An antibody Fv against an Enterobacterales glutaredoxin

The starting design is an antibody Fv with no settled position on its target, a glutaredoxin from Enterobacterales. Every structure and change in binding described here comes from computational scoring of predicted interfaces, not from measurement.

Target sequence: MQIFDKIKKQINNNHVILYMKGNPKNPQCGFSDRTVKIILFYKIKFTYIDVLKNPDIRKYLPKYANWPTFPQLWVNKELIGGYDILYTLHNNGQLKNILNFKNII

Starting design: VH: QVQLVQSGAEVKKPGASVKVSCKASGYDIILYFLHWVRQAPGQGLEWMGWIIYAEGDTNYAQKFQGRVTMTRDTSISTAYMELSRLRSDDTAVYYCARARSGVGGVTSGALDYWGQGTLVTVSS VL: DIQMTQSPSSLSASVGDRVTITCRASQSVRNALNWYQQKPGKAPKLLIYAASRLQSGVPSRFSGSGSGTDFTLTISSLQPEDFATYYCQQGLDITSTFGQGTKVEIK

Predicted complex (target, then binder):
């Protein structure tokens, strides 16, 4: 399916990629806002895709991921989760290691 | 502790509709796809479609397009499958099933928990 | 749609036998191939997901292999409780497809 190839390419080409409603400067839902603020705390490079401006991705990424909600954070080709998982990982100190792998090339 | 509990058996006449319910418990329902699968007597499993709770998005097998409607009520953790214009070959057990999450692992679309099934009999 | 063809349609085997069931996809499903066991009057039960990963609580005598289009479910030493029908299912596509099933009968 051509859209799945597009999604795979985005995930493969971007070490940290966030699929969100809106953009980091203007998030368009509360979960996207809270999620992007957590990621910005770590001061890392990341790519974002605004799914409100990409309706094909909004429709098909949930099935590709078997994860029906946004936001979605992907790191090193793996789905990490949405807001609730990232909040838990942030609070228990594990998110730093996931985001800041120096050995990921 | 994950449970999917379906409504009871139904007997219908040709041309009628049936609405089967599936109540979920023991997990966060908005994070998972829910699938519907049927099985005619003595036959194999037939995929009908999926629904997600968050936005109510659906995808139906082409065979059922125009006859099936999948809905949900998130406030009571319940999904519904309605099949219209019933015919005798719609006699089957109808299952709801949860798809495994893709988080932290390989996504394969496997259905890890199933409801008990609902027999729908269509006869004149 | 991706068609899934199982072989054989049925088989008879003795307790202790090694049983092999195959599933062929009409096009590559990579490793998104899952196996289920169904006993009469009961819902299907997931055995193997992602071609080769054992579902929690499933006995280790069950194993899966393959990728792409050709997949195998193996029961290394058949037990009396393994009398059932087995289904493969692809989960790669936006839709899903089951094989027609393989009935395993105990002699």

Residues are numbered sequentially along each chain, not by an antibody convention. Binder residues carry the label VH or VL, and unlabelled residues belong to the target. Each round makes substitutions in the incumbent, the best design so far, and is judged against it.

Round 1 combines VH E55D in CDR-H2 with VL I94L in CDR-L3, and the variant scores below the starting design. Both substitutions are conservative: one shortens an acidic side chain, and the other moves the branch point of an aliphatic one. Neither design can be placed reliably on the target, so contacts cannot explain the difference.

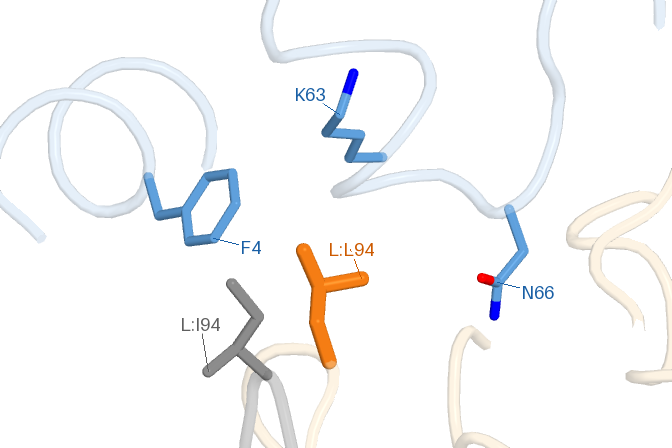
VL I94L near target F4, K63 and N66, with the old binder laid onto the new pose, the old side chain in gray, the new one in orange and target residues in blue. Only one of the repeated predictions is pictured each time, with dashes for its possible hydrogen bonds; the discussion ignores those that don't recur across predictions.

Round 2 pairs VH F33W in CDR-H1 with VL D93N in CDR-L3, giving a poorer predicted binder. The aromatic side chain grows, and a carboxylate becomes a neutral amide. The binding geometry is still uncertain, and the effects of size and charge cannot be separated.

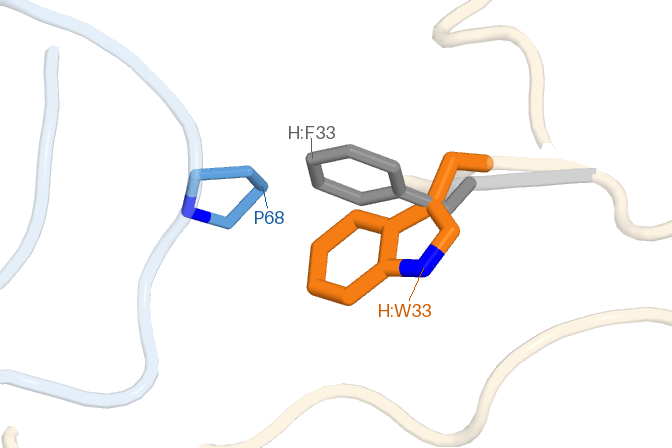
VH F33W near target P68, with the old binder superimposed on the new pose.

In round 3, VH V103Y and VH S108Q together are expected to reduce affinity. They add bulk and hydrogen-bonding capacity to CDR-H3, but no dependable pose emerges to show what the new side chains would meet.

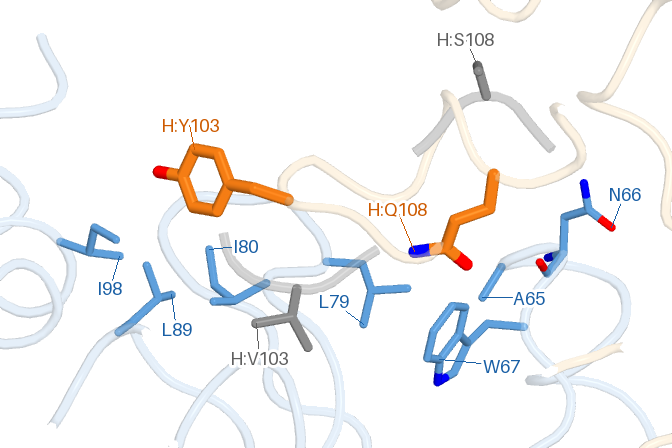
VH V103Y and VH S108Q with target A65, N66, W67, L79, I80, L89 and I98, the old binder overlaid on the new pose.

Round 4 makes VH L31M and VH F33I, and the pair is expected to hurt. Both CDR-H1 positions remain hydrophobic, the first becoming more flexible and the second losing its ring. The Fv again lacks a well-defined placement, leaving the cause open.

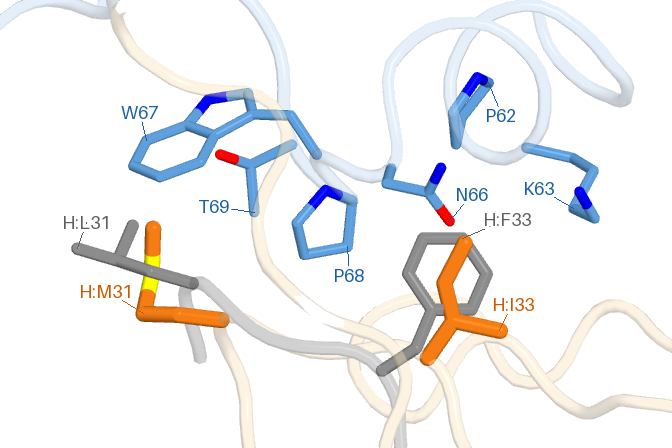
VH L31M and VH F33I with target P62, K63, N66, W67, P68 and T69.

Round 5 tests VH T107Y alone, and it scores below the incumbent. A large phenolic ring is thus less favored than threonine at this CDR-H3 position, at least in this background, though there are no trustworthy contacts to say why. The starting design remains the incumbent.

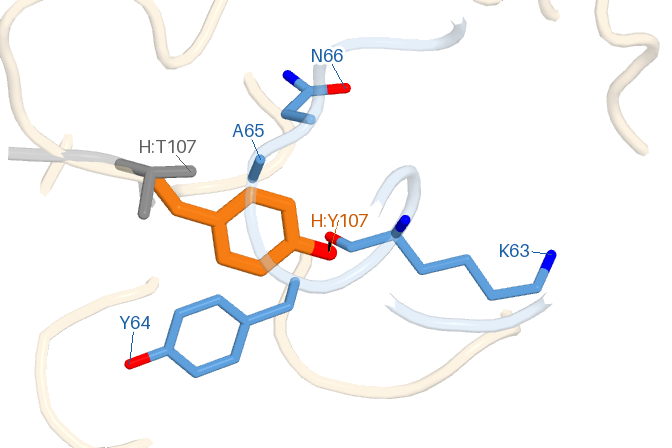
VH T107Y beside target K63, Y64, A65 and N66.

Round 6 introduces VH L31H and VL S96D, and the result is a better predicted binder that becomes the incumbent. The Fv now has a well-defined pose. VH H31 lies against target W67 and hydrogen-bonds to D84, while VL D96, in CDR-L3, forms a salt bridge with the helical residue K63. Histidine offers both a flat face for an aromatic neighbor and ring nitrogens for a carboxylate, which leucine cannot do. Aspartate supplies a countercharge for lysine that serine lacks. These specific pairings plausibly fix the orientation of the Fv, although neither substitution can be credited alone.

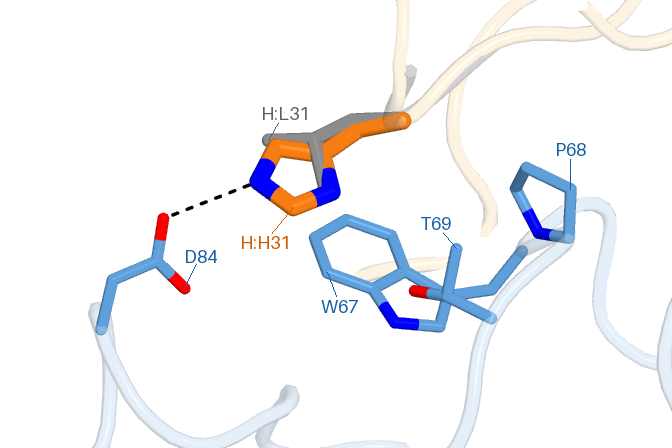
VH L31H among target W67, P68, T69 and D84.

Round 7 makes VH T107R, which is expected to enhance affinity and is carried forward. The threonine hydrogen-bonds to the backbone of target Y64 and rests against A65. Arginine keeps both interactions and extends its packing to Y64 and to W74 in a strand. The rest of CDR-H3 adjusts: main-chain hydrogen bonds from VH G102 to A65 and from VH G104 to L79 disappear, while the backbones of VH S108 and VH G109 gain bonds to N66. A long, flexible side chain probably suits this aromatic surface. The rigid tyrosine of round 5 gave no such benefit, though it was tried in a different background.

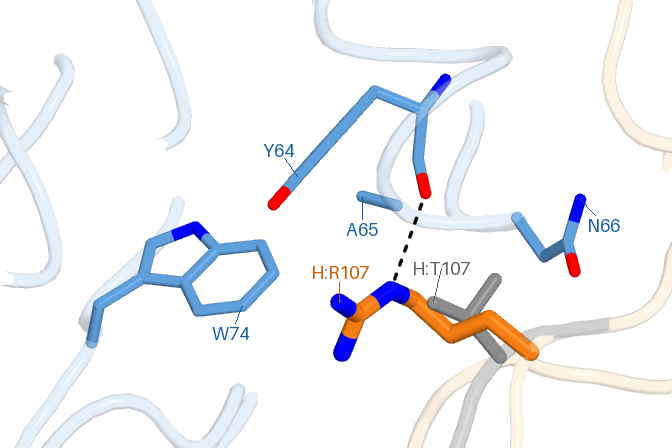
VH T107R with target Y64, A65, N66 and W74.

Round 8 combines VH G104Y with VL I94D and scores far below the incumbent. VH G104 only grazes target L79, whereas the tyrosine makes a main-chain hydrogen bond with it and packs against I80. Against that gain, the backbones of VH S108 and VH G109 lose their bonds to N66. VL I94 lies on K59 and Y60, but aspartate retains only the Y60 contact. Likely costs are a charge placed on a nonpolar patch of helix and a CDR-H3 loop disturbed by losing a glycine. Their shares are unknown, and both substitutions are dropped.

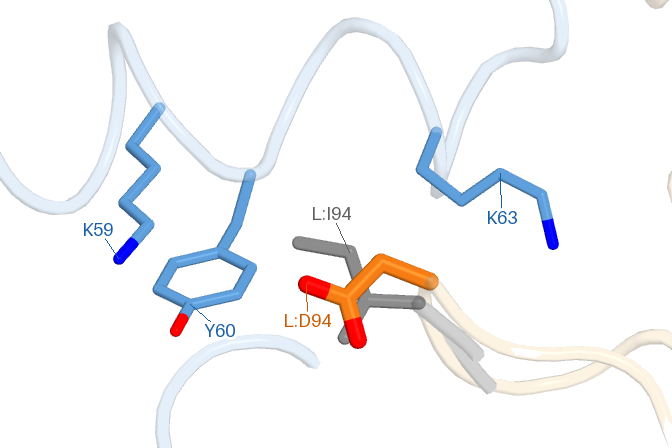
VL I94D beside target K59, Y60 and K63.

With VH Y32H and VH V103L, round 9 scores above the incumbent, and both substitutions are kept. VH position 32 makes only glancing contact with target P68, whether as tyrosine or histidine. VH V103 touches W67, L79 and I85, while the leucine packs against W67 alone in this model. Nearby, VH R107 shifts its packing from Y64 to N66. Leucine is chemically suited to a tryptophan neighbor, but these contacts do not explain the improvement.

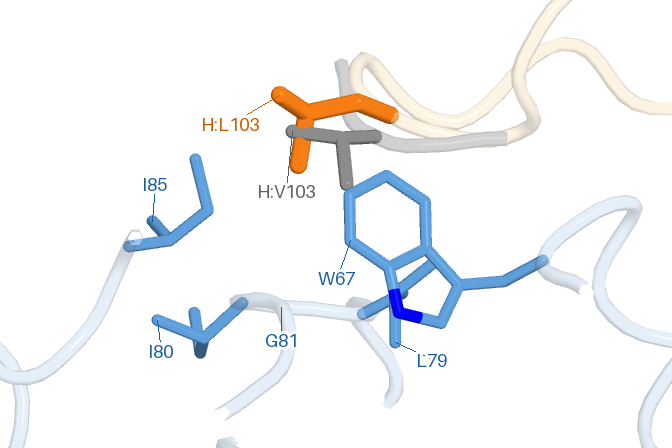
VH V103L with target W67, L79, I80, G81 and I85.

Round 10 brings VH H32I and VL I94W, producing a much poorer predicted binder, so the incumbent stands. VH position 32 stays at the fringe of target P68. The tryptophan keeps the K59 and Y60 contacts of VL I94 and adds M1 and K63. VH H31 also gains packing and a hydrogen bond with T69, and VH G102 gains a main-chain bond to A65. However, VH R107 comes away from N66 and W74, and the VH S108 backbone loses its bond to N66. One reading is that the bulky indole shifts the Fv at the expense of CDR-H3, though the other substitution may contribute. New contacts need not make a better predicted interface.

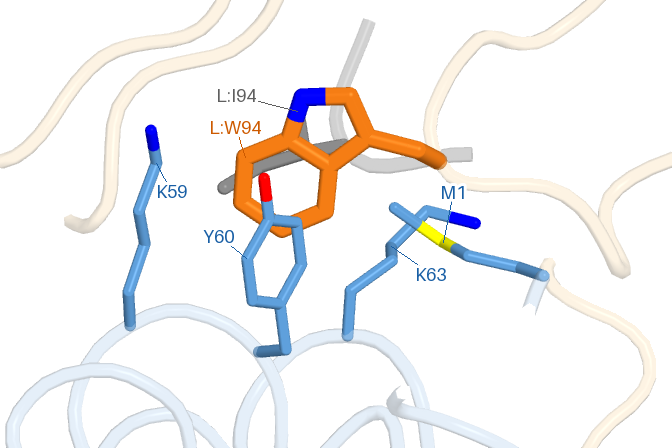
VL I94W with target M1, K59, Y60 and K63.

Round 11 tests VH G109H, which is expected to hurt and is not retained. The glycine hydrogen-bonds to target N66 through its backbone. Histidine packs against K63 and N66, with hydrogen bonds to N66 and the K63 backbone. Around it, the VH R100 backbone gains a bond to N66 and VH R107 regains packing on Y64, but the bond from VH S108 to N66 is lost. That loss also occurs in rounds 8 and 10, suggesting that the loop conformation around N66 matters more than the added contacts. Glycine may permit a backbone shape that histidine strains.

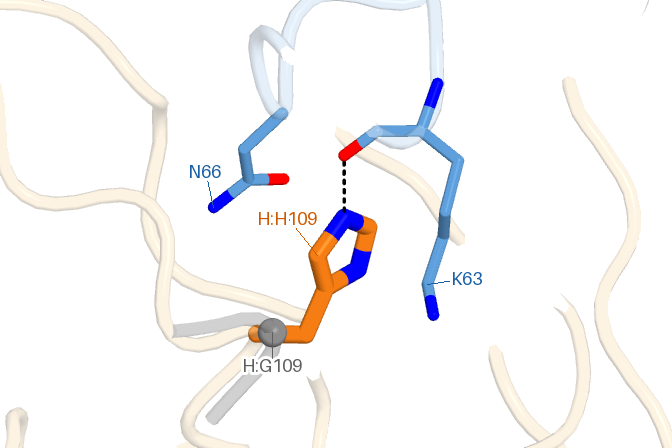
VH G109H beside target K63 and N66.

In round 12, VH F33S and VL D93Y are expected to reduce affinity sharply, and both are discarded. In the incumbent, the ring of VH F33 sits against target P62, N66 and P68, and the VL D93 backbone hydrogen-bonds to K63. The variant can no longer be placed with confidence. Aromatic rings pack well against prolines, and serine cannot fill the same space, so losing the ring is a plausible cause. The new bulk in CDR-L3 could also be responsible.

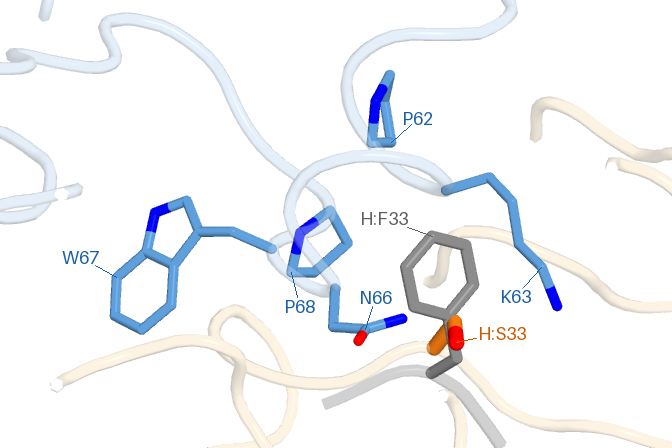
VH F33S with target P62, K63, N66, W67 and P68.

Round 13 joins VH G102L to VH R107K and scores far below the incumbent, which is retained. Beforehand, VH G102 pairs backbone to backbone with target N66, and VH R107 bonds to the Y64 backbone while lying along A65, N66 and W74. Afterward there is no reliable pose. Leucine may crowd the close approach of the main chains, and lysine preserves the charge of arginine but not its flat guanidinium group. Either change could unseat CDR-H3.

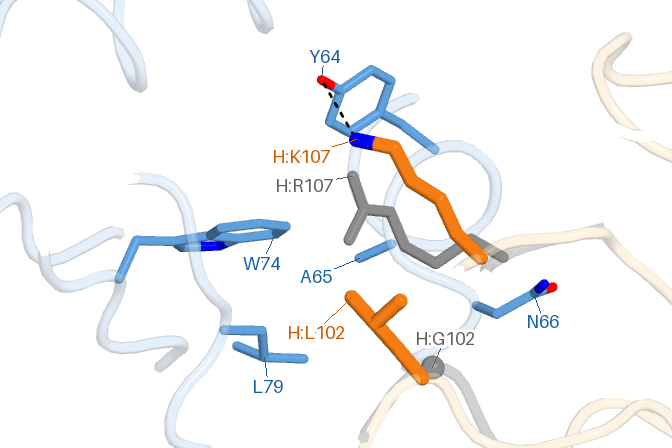
VH G102L and VH R107K with target Y64, A65, N66, W74 and L79.

Round 14 makes VH I52T and VL L92Q, which together are expected to help and pass into the incumbent. The threonine keeps the contact that isoleucine makes with target P68, while the glutamine only brushes F4, against which leucine packs. The gains appear elsewhere. VH D57 forms a salt bridge with R58, and VH R107 trades packing on N66 for packing and a further hydrogen bond with Y64. The more polar side chains may let the loops settle differently, so the benefit appears indirect and cannot be assigned to either substitution.

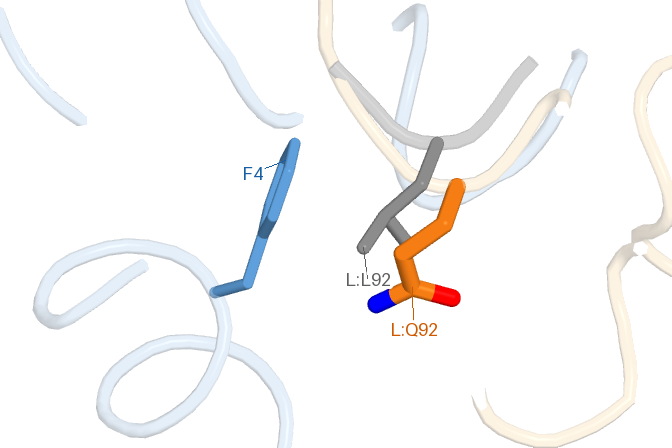
VL L92Q beside target F4.

Round 15 tests VH E55Q, and the variant is a poorer predicted binder. The glutamate forms salt bridges with target K21 and R58, whereas glutamine only skims those residues and P68. VH W50 gains contact with K63, and VH S108 again loses its backbone bond to N66. Because glutamine is nearly the same size as glutamate, the result points to the negative charge as the useful feature. The glutamate stays.

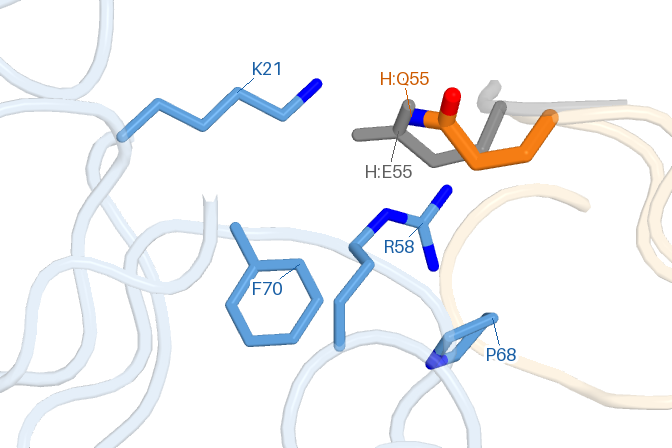
VH E55Q with target K21, R58, P68 and F70.

The best design overall is the incumbent from round 14. It carries VH L31H, VH Y32H, VH I52T, VH V103L, VH T107R, VL L92Q and VL S96D. It is a far better predicted binder than the starting design, and its interface is modelled with confidence.

Final design: VH: QVQLVQSGAEVKKPGASVKVSCKASGYDIIHHFLHWVRQAPGQGLEWMGWITYAEGDTNYAQKFQGRVTMTRDTSISTAYMELSRLRSDDTAVYYCARARSGLGGVRSGALDYWGQGTLVTVSS VL: DIQMTQSPSSLSASVGDRVTITCRASQSVRNALNWYQQKPGKAPKLLIYAASRLQSGVPSRFSGSGSGTDFTLTISSLQPEDFATYYCQQGQDITDTFGQGTKVEIK

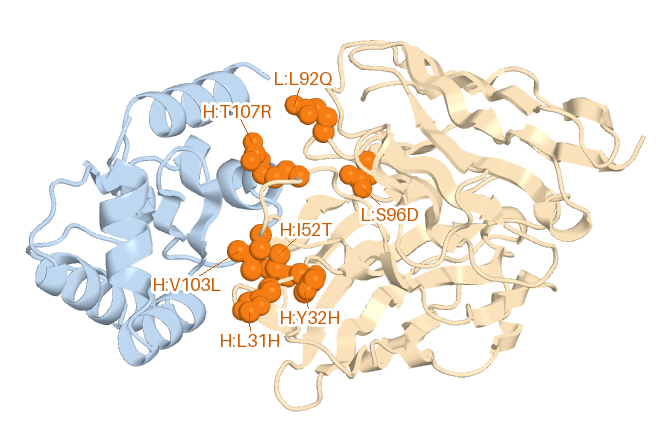
The whole final complex, with the target in pale blue, the binder in pale orange and side chains that differ from the start as orange spheres.

The predictions favor a binder that wraps the target loop from N66 to P68 and the helix leading into it. Around W67, they favor histidine at VH 31, able both to pack and to hydrogen-bond with D84, and an aliphatic leucine at VH 103, which also reaches L79 in the final model. Phenylalanine at VH 33 covers P62 and P68, with a small threonine at VH 52 alongside. Arginine at VH 107, whose benefit is seen in isolation, spans Y64, A65 and W74. Glycines at VH 102 and VH 109, with serine at VH 108, present the CDR-H3 backbone to N66.

Around this center, the predictions favor acidic side chains facing the target's basic ones: VH E55 for K21 and R58, VH D57 for R58, and VL D96 for K63. Isoleucine at VL 94 suits the helical surface at K59 and Y60. The clearest things to avoid are neutralizing VH E55 and placing histidine at VH 109 or tyrosine at VH 107. Replacing VH F33, VL D93 or VL I94, or adding bulk at VH G102 or VH G104, is also disfavored, though that evidence comes only from paired substitutions. Extra contact is not expected to help when it disturbs the backbone hydrogen bonds around target N66.